Interviewer: A lone phenylalanine sits among the serines, threonines and charged residues of this site. It belongs to a PKD domain-containing protein from Acidobacteriota, possibly shown here as a single domain.

The target: MSTFLRRSASTSLACLAVGTMLAAAGGQRDTRNSQDAKEDKDEEARRPKLTLKAQPPVSVSPARVVLTAELVGGANDYEEFYCPTIEWDWGDETTSESTFDCRPYEAGKSEIRRRFTVDHRFRRPGSIKVSFRLKRNDKALATASVTIQVQPGVGGND

The starting minibinder: QRRLRQRLRRRIRRHRRRLRRRGYIDIEARIYLDPEDGEYVLHFVYFDPDGGKERESDVIYDLDEDAQ

In silico complex, binder last:
């Protein structure tokens, strides 16, 4: 972000151009809107995207399904996703929660975990929405969901 | 259920400290409900730097004892 250095290193005259901007209340708006849009786009590019896959997506009860959540792209040191609580929502009013033991975050050195895998046995037939959440302080930071199909078993559901 | 989740999280923190004192690192802790027994399982995955390998262990949370 060389723009930040230019903003700080911009001469006292750039600050005096602020005087012109102050005389036009909307003048800083134009510059601010361009910087805000650029900063928003840069932040969006840094944010990893969460995906969730189920294997197999269709099975017969009781079904063992492997769920893989993955953070794709973005920055390896994305602080918001460093050392999160994760939650698997199994779609049957039960959940599973995991926490991790991590060193304090250091920008440029810390790395986020990108892959979370679990298997789960689904005992009830139906169309089941499974969700994976990255959480901090009991708030969801990112959520991904997948729907699986579990068919009834022949000769019994046990 | 908020009180139960808080108690489960406290038990997790206690066991994590115990694992750390033994020298284990990279400790992951998972809480889940065992559908067969209706009991909560505290599942731990951690790294043993002396043995150079990953280890796993479970702690079963007994709801009946805590209800007393």
């Amino acid at each position: 972000m060389s723009t930040f250095l230019r903003r700080s290193a911009s001469t006292s005259l750039a600050c005096l151009a602020v005087g012109t901007m102050l005389a036009a209340a909307g003048g800083q708006r134009d510059t601010r809107n361009s910087q805000d849009a650029k900063e928003d786009k840069d932040e969006e590019a840094r944010r990893p995207k969460l995906t969730l896959k189920a294997q197999p997506p269709v099975s017969v009860s009781p079904a063992r399904v492997v769920l893989t959540a993955e953070l794709v792209g973005g920055a390896n040191d994305y602080e918001e996703f460093y050392c999160p609580t994760i939650e698997w929502d199994w779609g049957d009013e039960t959940t599973s929660e995991s926490t991790f033991d991590c060193r304090p975050y250091e920008a440029g050195k810390s790395e986020i975990r990108r892959r979370f895998t679990v298997d789960h046995r689904f005992r009830r037939p139906g169309s089941i929405k499974v969700s994976f959440r990255l959480k901090r302080n009991d708030k969801a930071l990112a959520t991904a969901s997948v729907t699986i199909q579990v068919q009834p078993g022949v000769g019994g559901n046990d | 259920q908020r009180r139960l989740r808080q108690r489960l999280r406290r038990r997790i923190r206690r066991h994590r400290r115990r694992l750390r004192r033994r020298g284990y690192i990279d400790i992951e802790a998972r809480i889940y409900l065992d559908p067969e027994d209706g009991e909560y399982v505290l599942h731990f995955v951690y790294f043993d730097p002396d043995g150079g390998k990953e280890r796993e262990s479970d702690v079963i949370y007994d709801l009946d004892e805590d209800a007393q």

How do they meet?

Designer: The binder's first strand pairs with a target strand, ending near that phenylalanine, F100, while arginines on its first helix reach target E97, D101 and D138. The structures and all effects on binding are computed estimates, not measurements. Every swap is in the binder, and residues numbered above 68 are the target's. Each step is compared with the best design so far, the reference.

Interviewer: Helix residue R3 has no steady contact, and strand residue Y32 grazes S96. Say we make R3E and Y32D. Predicted gain, loss, or no real change?

Designer: Gain, and this becomes the reference. D32 hydrogen-bonds to S96, although I31 loses its backbone bond to that serine. E3 stays unengaged. A short carboxylate plausibly suits the serine hydroxyl, but the swaps share the credit.

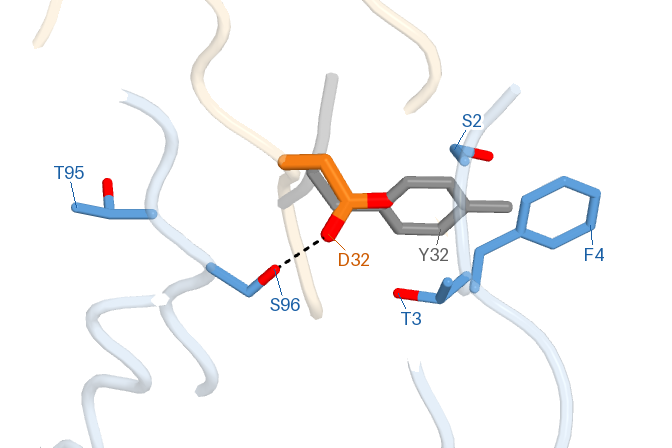
Y32D near target T95 and S96, with the old side chain gray, the new one orange and target residues blue. Throughout, dashed lines are the polar contacts of just the one model drawn; the text goes by what most predictions agree on, which may be fewer bonds.

Interviewer: R20, on the helix, forms a salt bridge with D101, and loop residue P35 brushes E93. True or false: R20F with P35D costs predicted binding.

Designer: True. F20 hardly reaches D101, and D35 has no lasting contact. The likely cost is the charge pair, which an aromatic ring cannot replace.

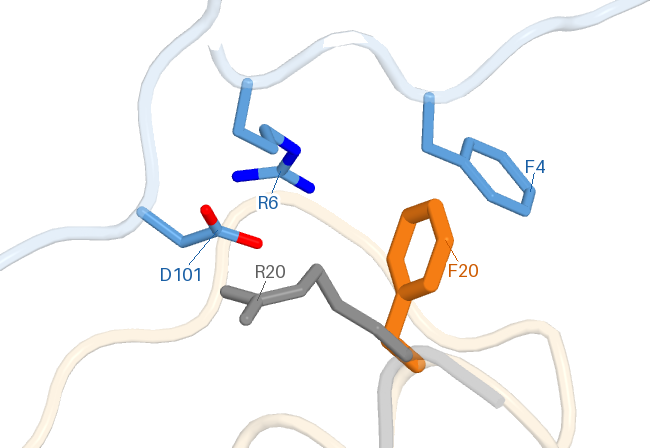
R20F with target F4, R6 and D101.

Interviewer: Helix residue R9 bridges to E97 and D138. On the strand, E28 rests against F100 and pairs with R113, while L33 bonds to the T95 backbone. Do R9I, E28P and L33Q enhance predicted binding?

Designer: No, they reduce it sharply, leaving no reliable pose. Two charged anchors go, and proline lacks the backbone NH that strands use for pairing. Any of these could matter.

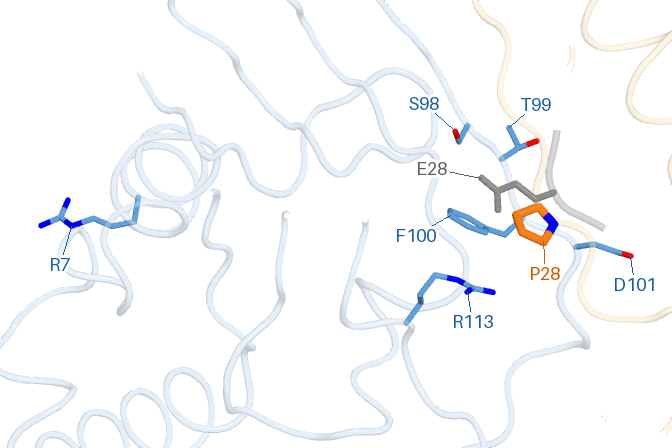
E28P near target T99, F100, D101 and R113.

Interviewer: Along the strand, A29 and L33 make backbone bonds with T99 and T95, and R30 now hydrogen-bonds to S96. With A29M, R30H and L33I, would the modelled binder hold more firmly?

Designer: Yes, and all three enter the reference. Both backbone bonds remain, H30 leans on S98 and hydrogen-bonds to it, and I33 packs against E97. Closer packing and isoleucine's preference for strands may both help.

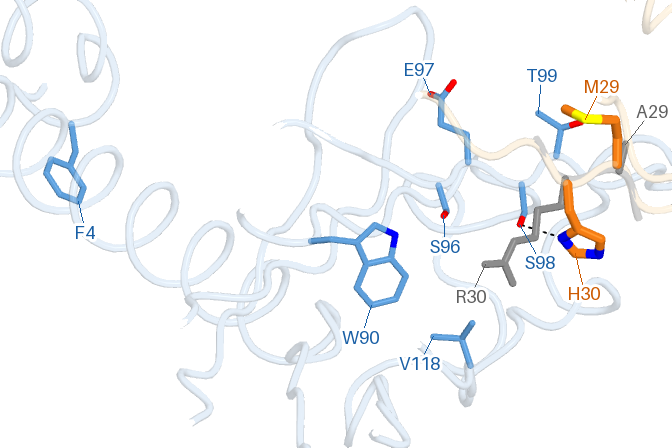
R30H and A29M along target S96, E97, S98 and T99.

Interviewer: On the helix, R16 hydrogen-bonds to T99 and lies against D101, R20's partner. Strand residue I31 packs on E97 and bonds to its backbone. Say we make R16Q, R20V and I31T. Which way does the prediction move?

Designer: Steeply down, with no trustworthy pose. Both positive charges near D101 disappear and position 31 turns more polar, so the damage may be shared.

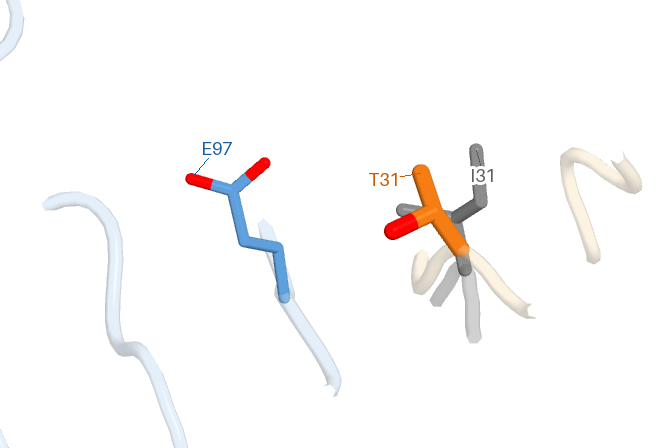
I31T beside target E97, overlaid on the reference pose.

Interviewer: E28 meets F100 and R113, and D32 bonds to S96. True or false: E28K with D32E weakens modelled binding.

Designer: True, severely; the complex cannot be placed with confidence. Lysine would face R113 with a like charge, and the longer glutamate might overshoot S96.

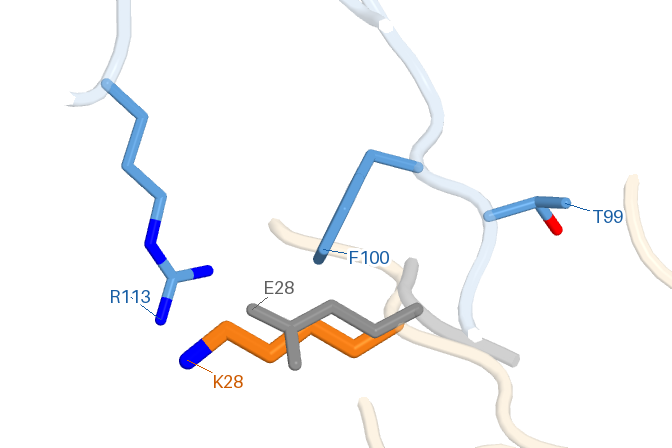
E28K near target T99, F100 and R113, overlaid on the reference pose.

Interviewer: On the helix, R5 skims D138, R9 bridges to it, and R16 meets T99 and D101. Do R5E, R9L and R16K improve predicted binding?

Designer: No, it falls greatly, and no convincing pose emerges. Removing two positive charges and adding a negative one beside D138 probably makes the helix a poor match.

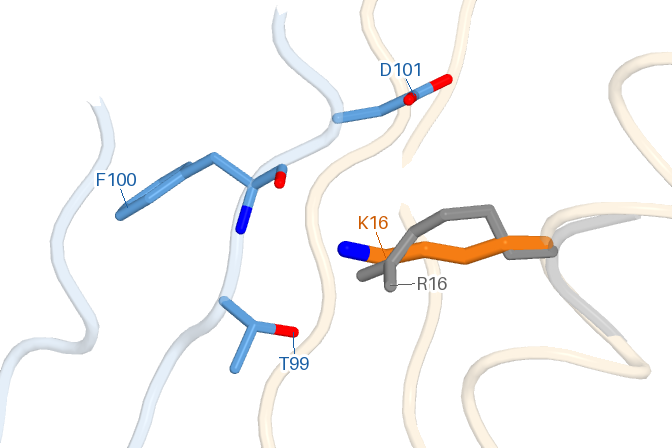
R16K near target T99, F100 and D101, overlaid on the reference pose.

Interviewer: R16 touches T99 and D101, loop residue I27 bonds to the D101 backbone, and I33 contacts T95 and E97. Would R16L, I27L and I33S tighten the predicted hold?

Designer: No, it is far looser, and the placement becomes uncertain. Leucine cannot make R16's side-chain hydrogen bond, and serine offers little of I33's packing surface. Either might contribute.

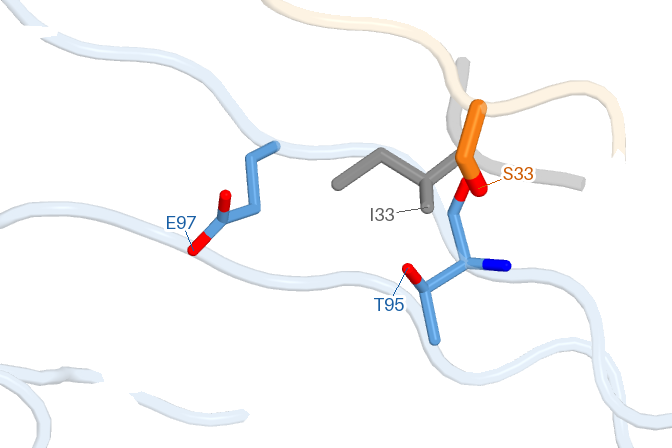
I33S near target T95 and E97, overlaid on the reference pose.

Interviewer: R9 pairs with D138, and R20 with D101. Say we introduce R9E and R20V. Computed gain, loss, or neither?

Designer: A large loss, without a dependable pose. Neither salt bridge can form, and E9 would likely repel D138.

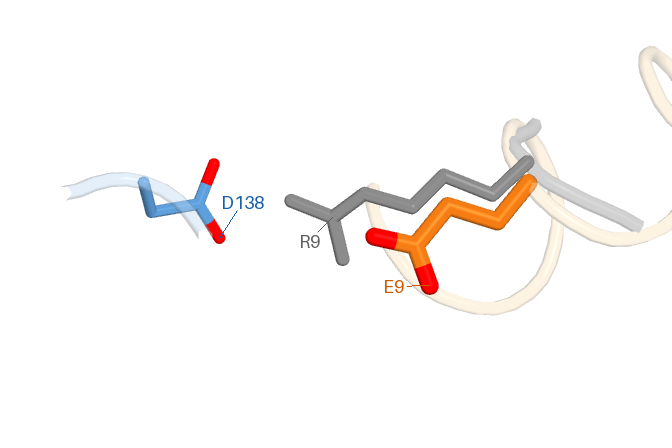
R9E beside target D138, overlaid on the reference pose.

Interviewer: Helix residue Q6 and third-strand V59 have no steady contacts, and P35 brushes E93. True or false: Q6E, P35L and V59N cost predicted binding.

Designer: True. The pose shifts: L35 bonds to the E93 backbone, M29 packs on T99 and F100, and D34 pairs with R123, while N59 stays unengaged. But R16's bond to T99 and I31's packing on E97 go, and E6 sits near the like-charged D138. Those costs apparently outweigh the additions.

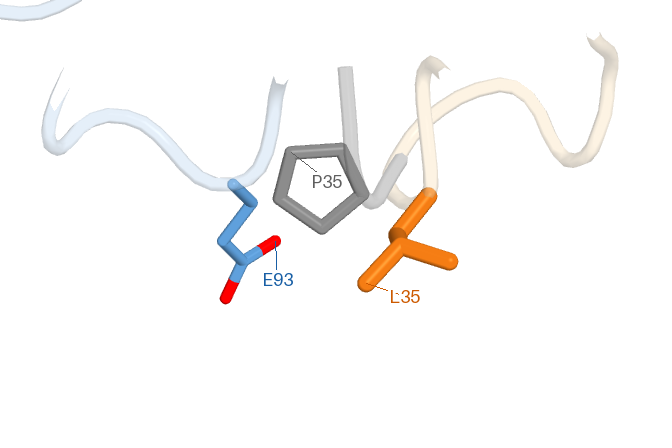
P35L beside target E93, with the old binder overlaid on the new pose.

Interviewer: R16 meets T99 and D101, E28 meets F100 and R113, and loop residue D34 rests on T94. Do R16Y, E28T and D34T enhance modelled binding?

Designer: No, they cut it drastically, and no credible pose remains. All three charges become neutral, and losing the pairing with R113 is one possible cause.

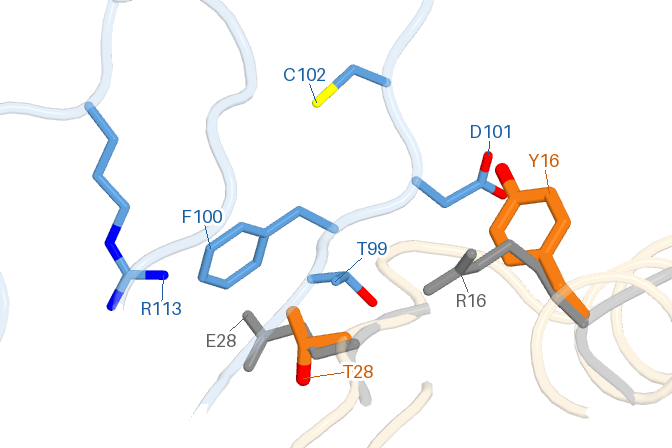
E28T and R16Y near target T99, F100, D101 and R113, overlaid on the reference pose.

Interviewer: E28 sits by F100 and R113, and I33 by T95 and E97. With E28R and I33G, is a firmer hold expected?

Designer: No, a much weaker one, with the pose unresolved. R28 would confront another arginine, while glycine removes the packing and probably loosens the strand.

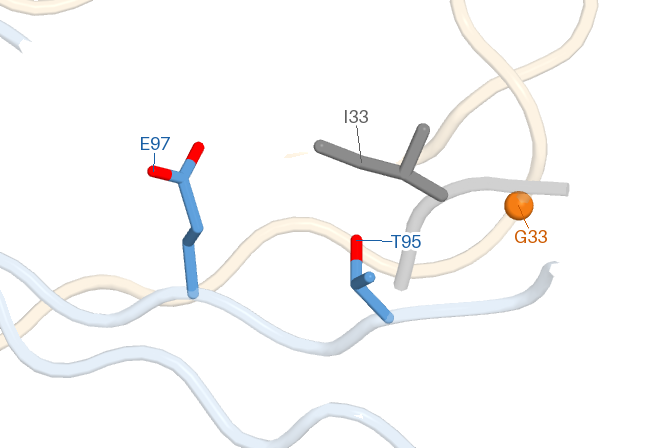
I33G near target T95 and E97, overlaid on the reference pose.

Interviewer: Take E28 by F100 and R113 again, I31 against E97, and P35 grazing E93. Say we make E28D, I31V and P35S. What is predicted?

Designer: No real change, so the reference stays. D28 keeps both partners and adds a bond to the D101 backbone, suggesting that either acid serves. V31 keeps its backbone bond but loses the packing, and S35 has no steady contact. Elsewhere, R5 pairs with E87, I27's contacts with D101 rearrange, and H30 stops packing on S98. The changes may cancel.

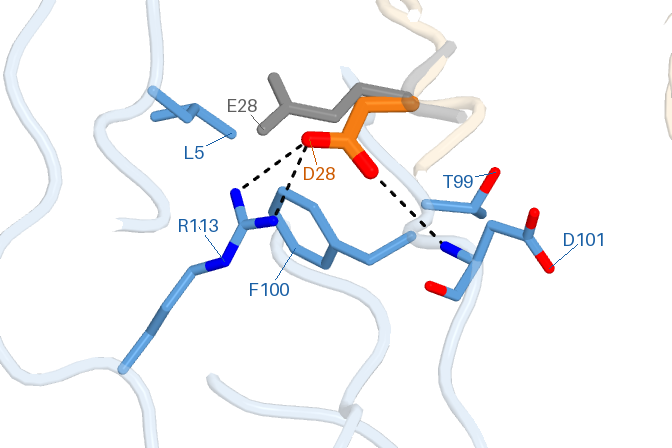
E28D near target F100, D101 and R113, with the old binder overlaid on the new pose.

Interviewer: R5 skims D138, while helix residue R21 and third-strand I60 have no lasting contact. True or false: R5K, R21A and I60T lower predicted binding.

Designer: False; it rises, and this becomes the reference. K5 forms a salt bridge with E87, R9 adds one with E97, and M29 packs on T99 and F100, though R16 loses its bond to T99. A21 and T60 stay unengaged. The helix seems better matched to the acids, but K5 alone cannot be credited.

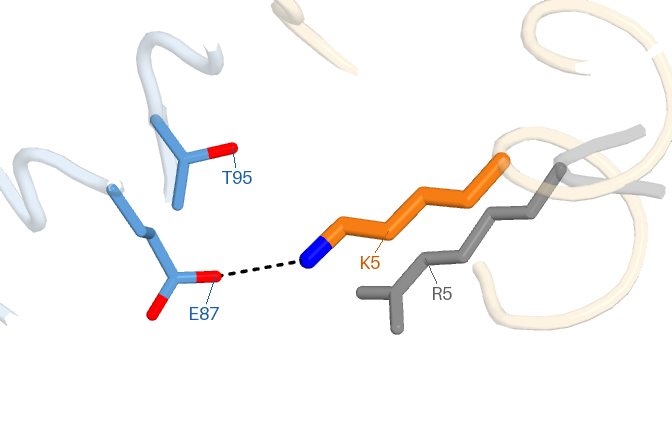
R5K near target E87 and T95, with the old binder overlaid on the new pose.

Interviewer: P35 brushes E93, while loop residue G51 and third-strand S57 make no steady contact. Do P35L, G51S and S57T strengthen computed binding?

Designer: No, it drops markedly. L35 only grazes E93, and the other two remain unengaged. Binder E36 and D37 pair with R124 and R123, but the bridges from K5 to E87 and R9 to E97 vanish. Replacing proline and glycine may reshape the loops, trading away more useful contacts.

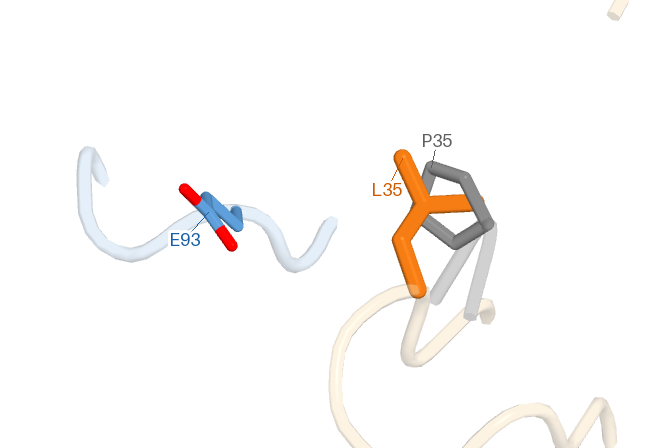
P35L beside target E93.

Interviewer: R9 bridges E97 and D138, near the like-charged K135, and loop residue D26 just reaches D101. Would R9K and D26E give a firmer predicted hold?

Designer: No, a far weaker one, with no reliable pose. Both charges are preserved, so shape may matter: arginine's broad tip can span two acids more readily than lysine's. D26E could also be responsible.

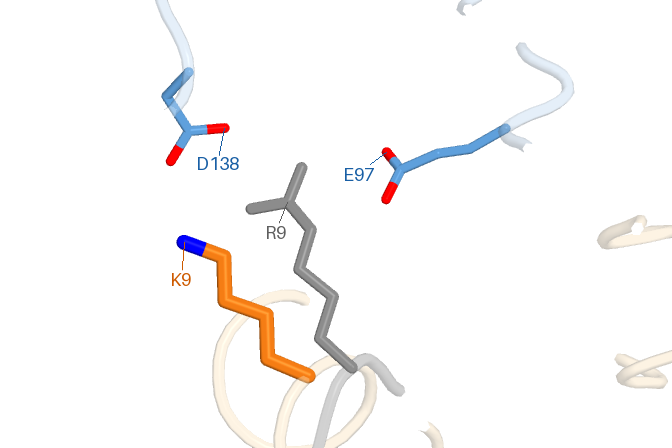
R9K near target E97 and D138, overlaid on the reference pose.

Interviewer: R9 holds those two acids, while L8 beside it and L63 on the second helix have no steady target contact. Say we make L8V, R9Q and L63H. Predicted gain or loss?

Designer: A large loss. Q9 hydrogen-bonds to E97, but both salt bridges go. V8 and H63 stay unengaged, though they might disturb the binder's own fold.

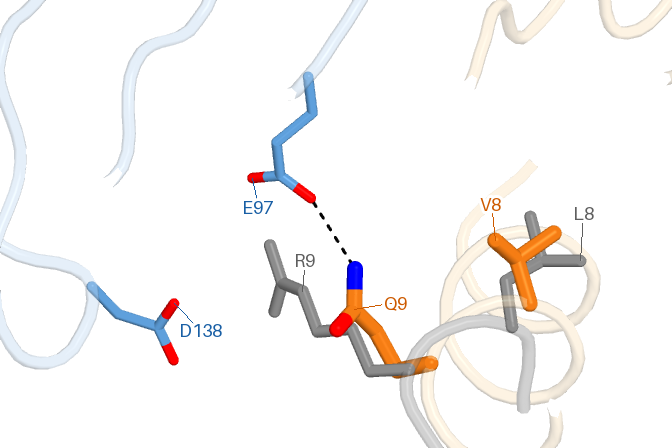
R9Q and L8V with target E97 and D138.

Interviewer: With R9 on E97 and D138, and loop residue E36 making no steady contact, true or false: R9Q with E36R costs modelled binding.

Designer: True. Q9 has no lasting partner, and R36 merely brushes T94. R16 regains its bond to T99, but M29 stops packing on T99 and F100. Again, a neutral amide seems a poor substitute for arginine.

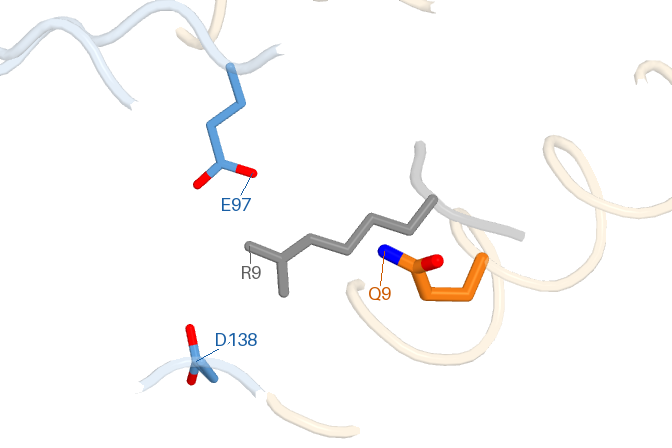
R9Q near target E97 and D138.

Interviewer: Neither helix residue H15 nor E36 steadily touches the target. Do H15L and E36R enhance predicted binding?

Designer: No, they reduce it greatly. L15 stays unengaged, while R36 packs on E93 close to R123 and R124, which may repel it. Once more, R16 regains its bond and M29 loses its packing. Since R9 is intact here, E36R may also have contributed to the previous loss.

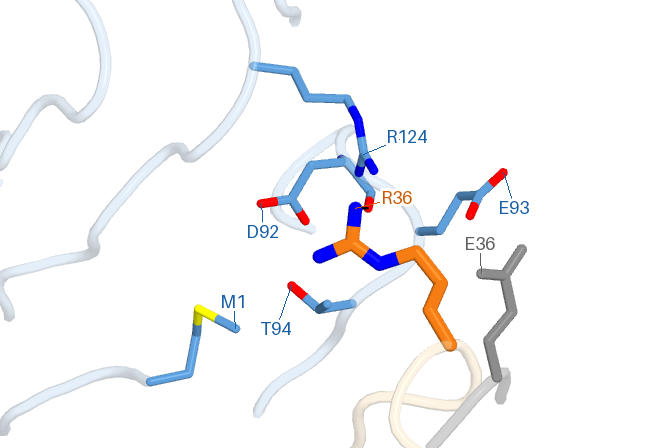
E36R near target E93, T94 and R124, with the old binder overlaid on the new pose.

Interviewer: Which design comes out best overall?

Designer: The one carrying R3E, R5K, R21A, A29M, R30H, Y32D, L33I and I60T. It is predicted to bind far better than the start, with a confidently modelled interface.

Its sequence: QRELKQRLRRRIRRHRRRLRARGYIDIEMHIDIDPEDGEYVLHFVYFDPDGGKERESDVTYDLDEDAQ

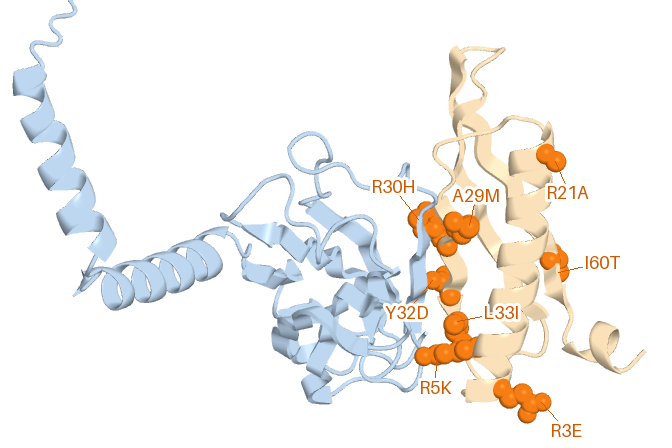
The final complex, with the target pale blue, the binder pale orange and side chains that differ from the start as orange spheres.

Interviewer: What does this target want from a binder?

Designer: The predictions favor backbone pairing from binder positions 27, 29, 31 and 33 to target D101, T99, E97 and T95. Along that strand, they favor an acid at 28 near F100 and R113, methionine at 29 against T99 and F100, histidine at 30 for S98, aspartate at 32 for S96, and branched hydrophobic residues at 31 and 33. On the helix, they favor positive charges facing the acids: K5 for E87, R9 for both E97 and D138, and R20 for D101.

They disfavor replacing R9, R16 or R20, adding acids near D138, placing positive charges at 28 or 36, and putting proline or glycine in the pairing strand. Every step combines swaps, so each single-position preference remains an inference.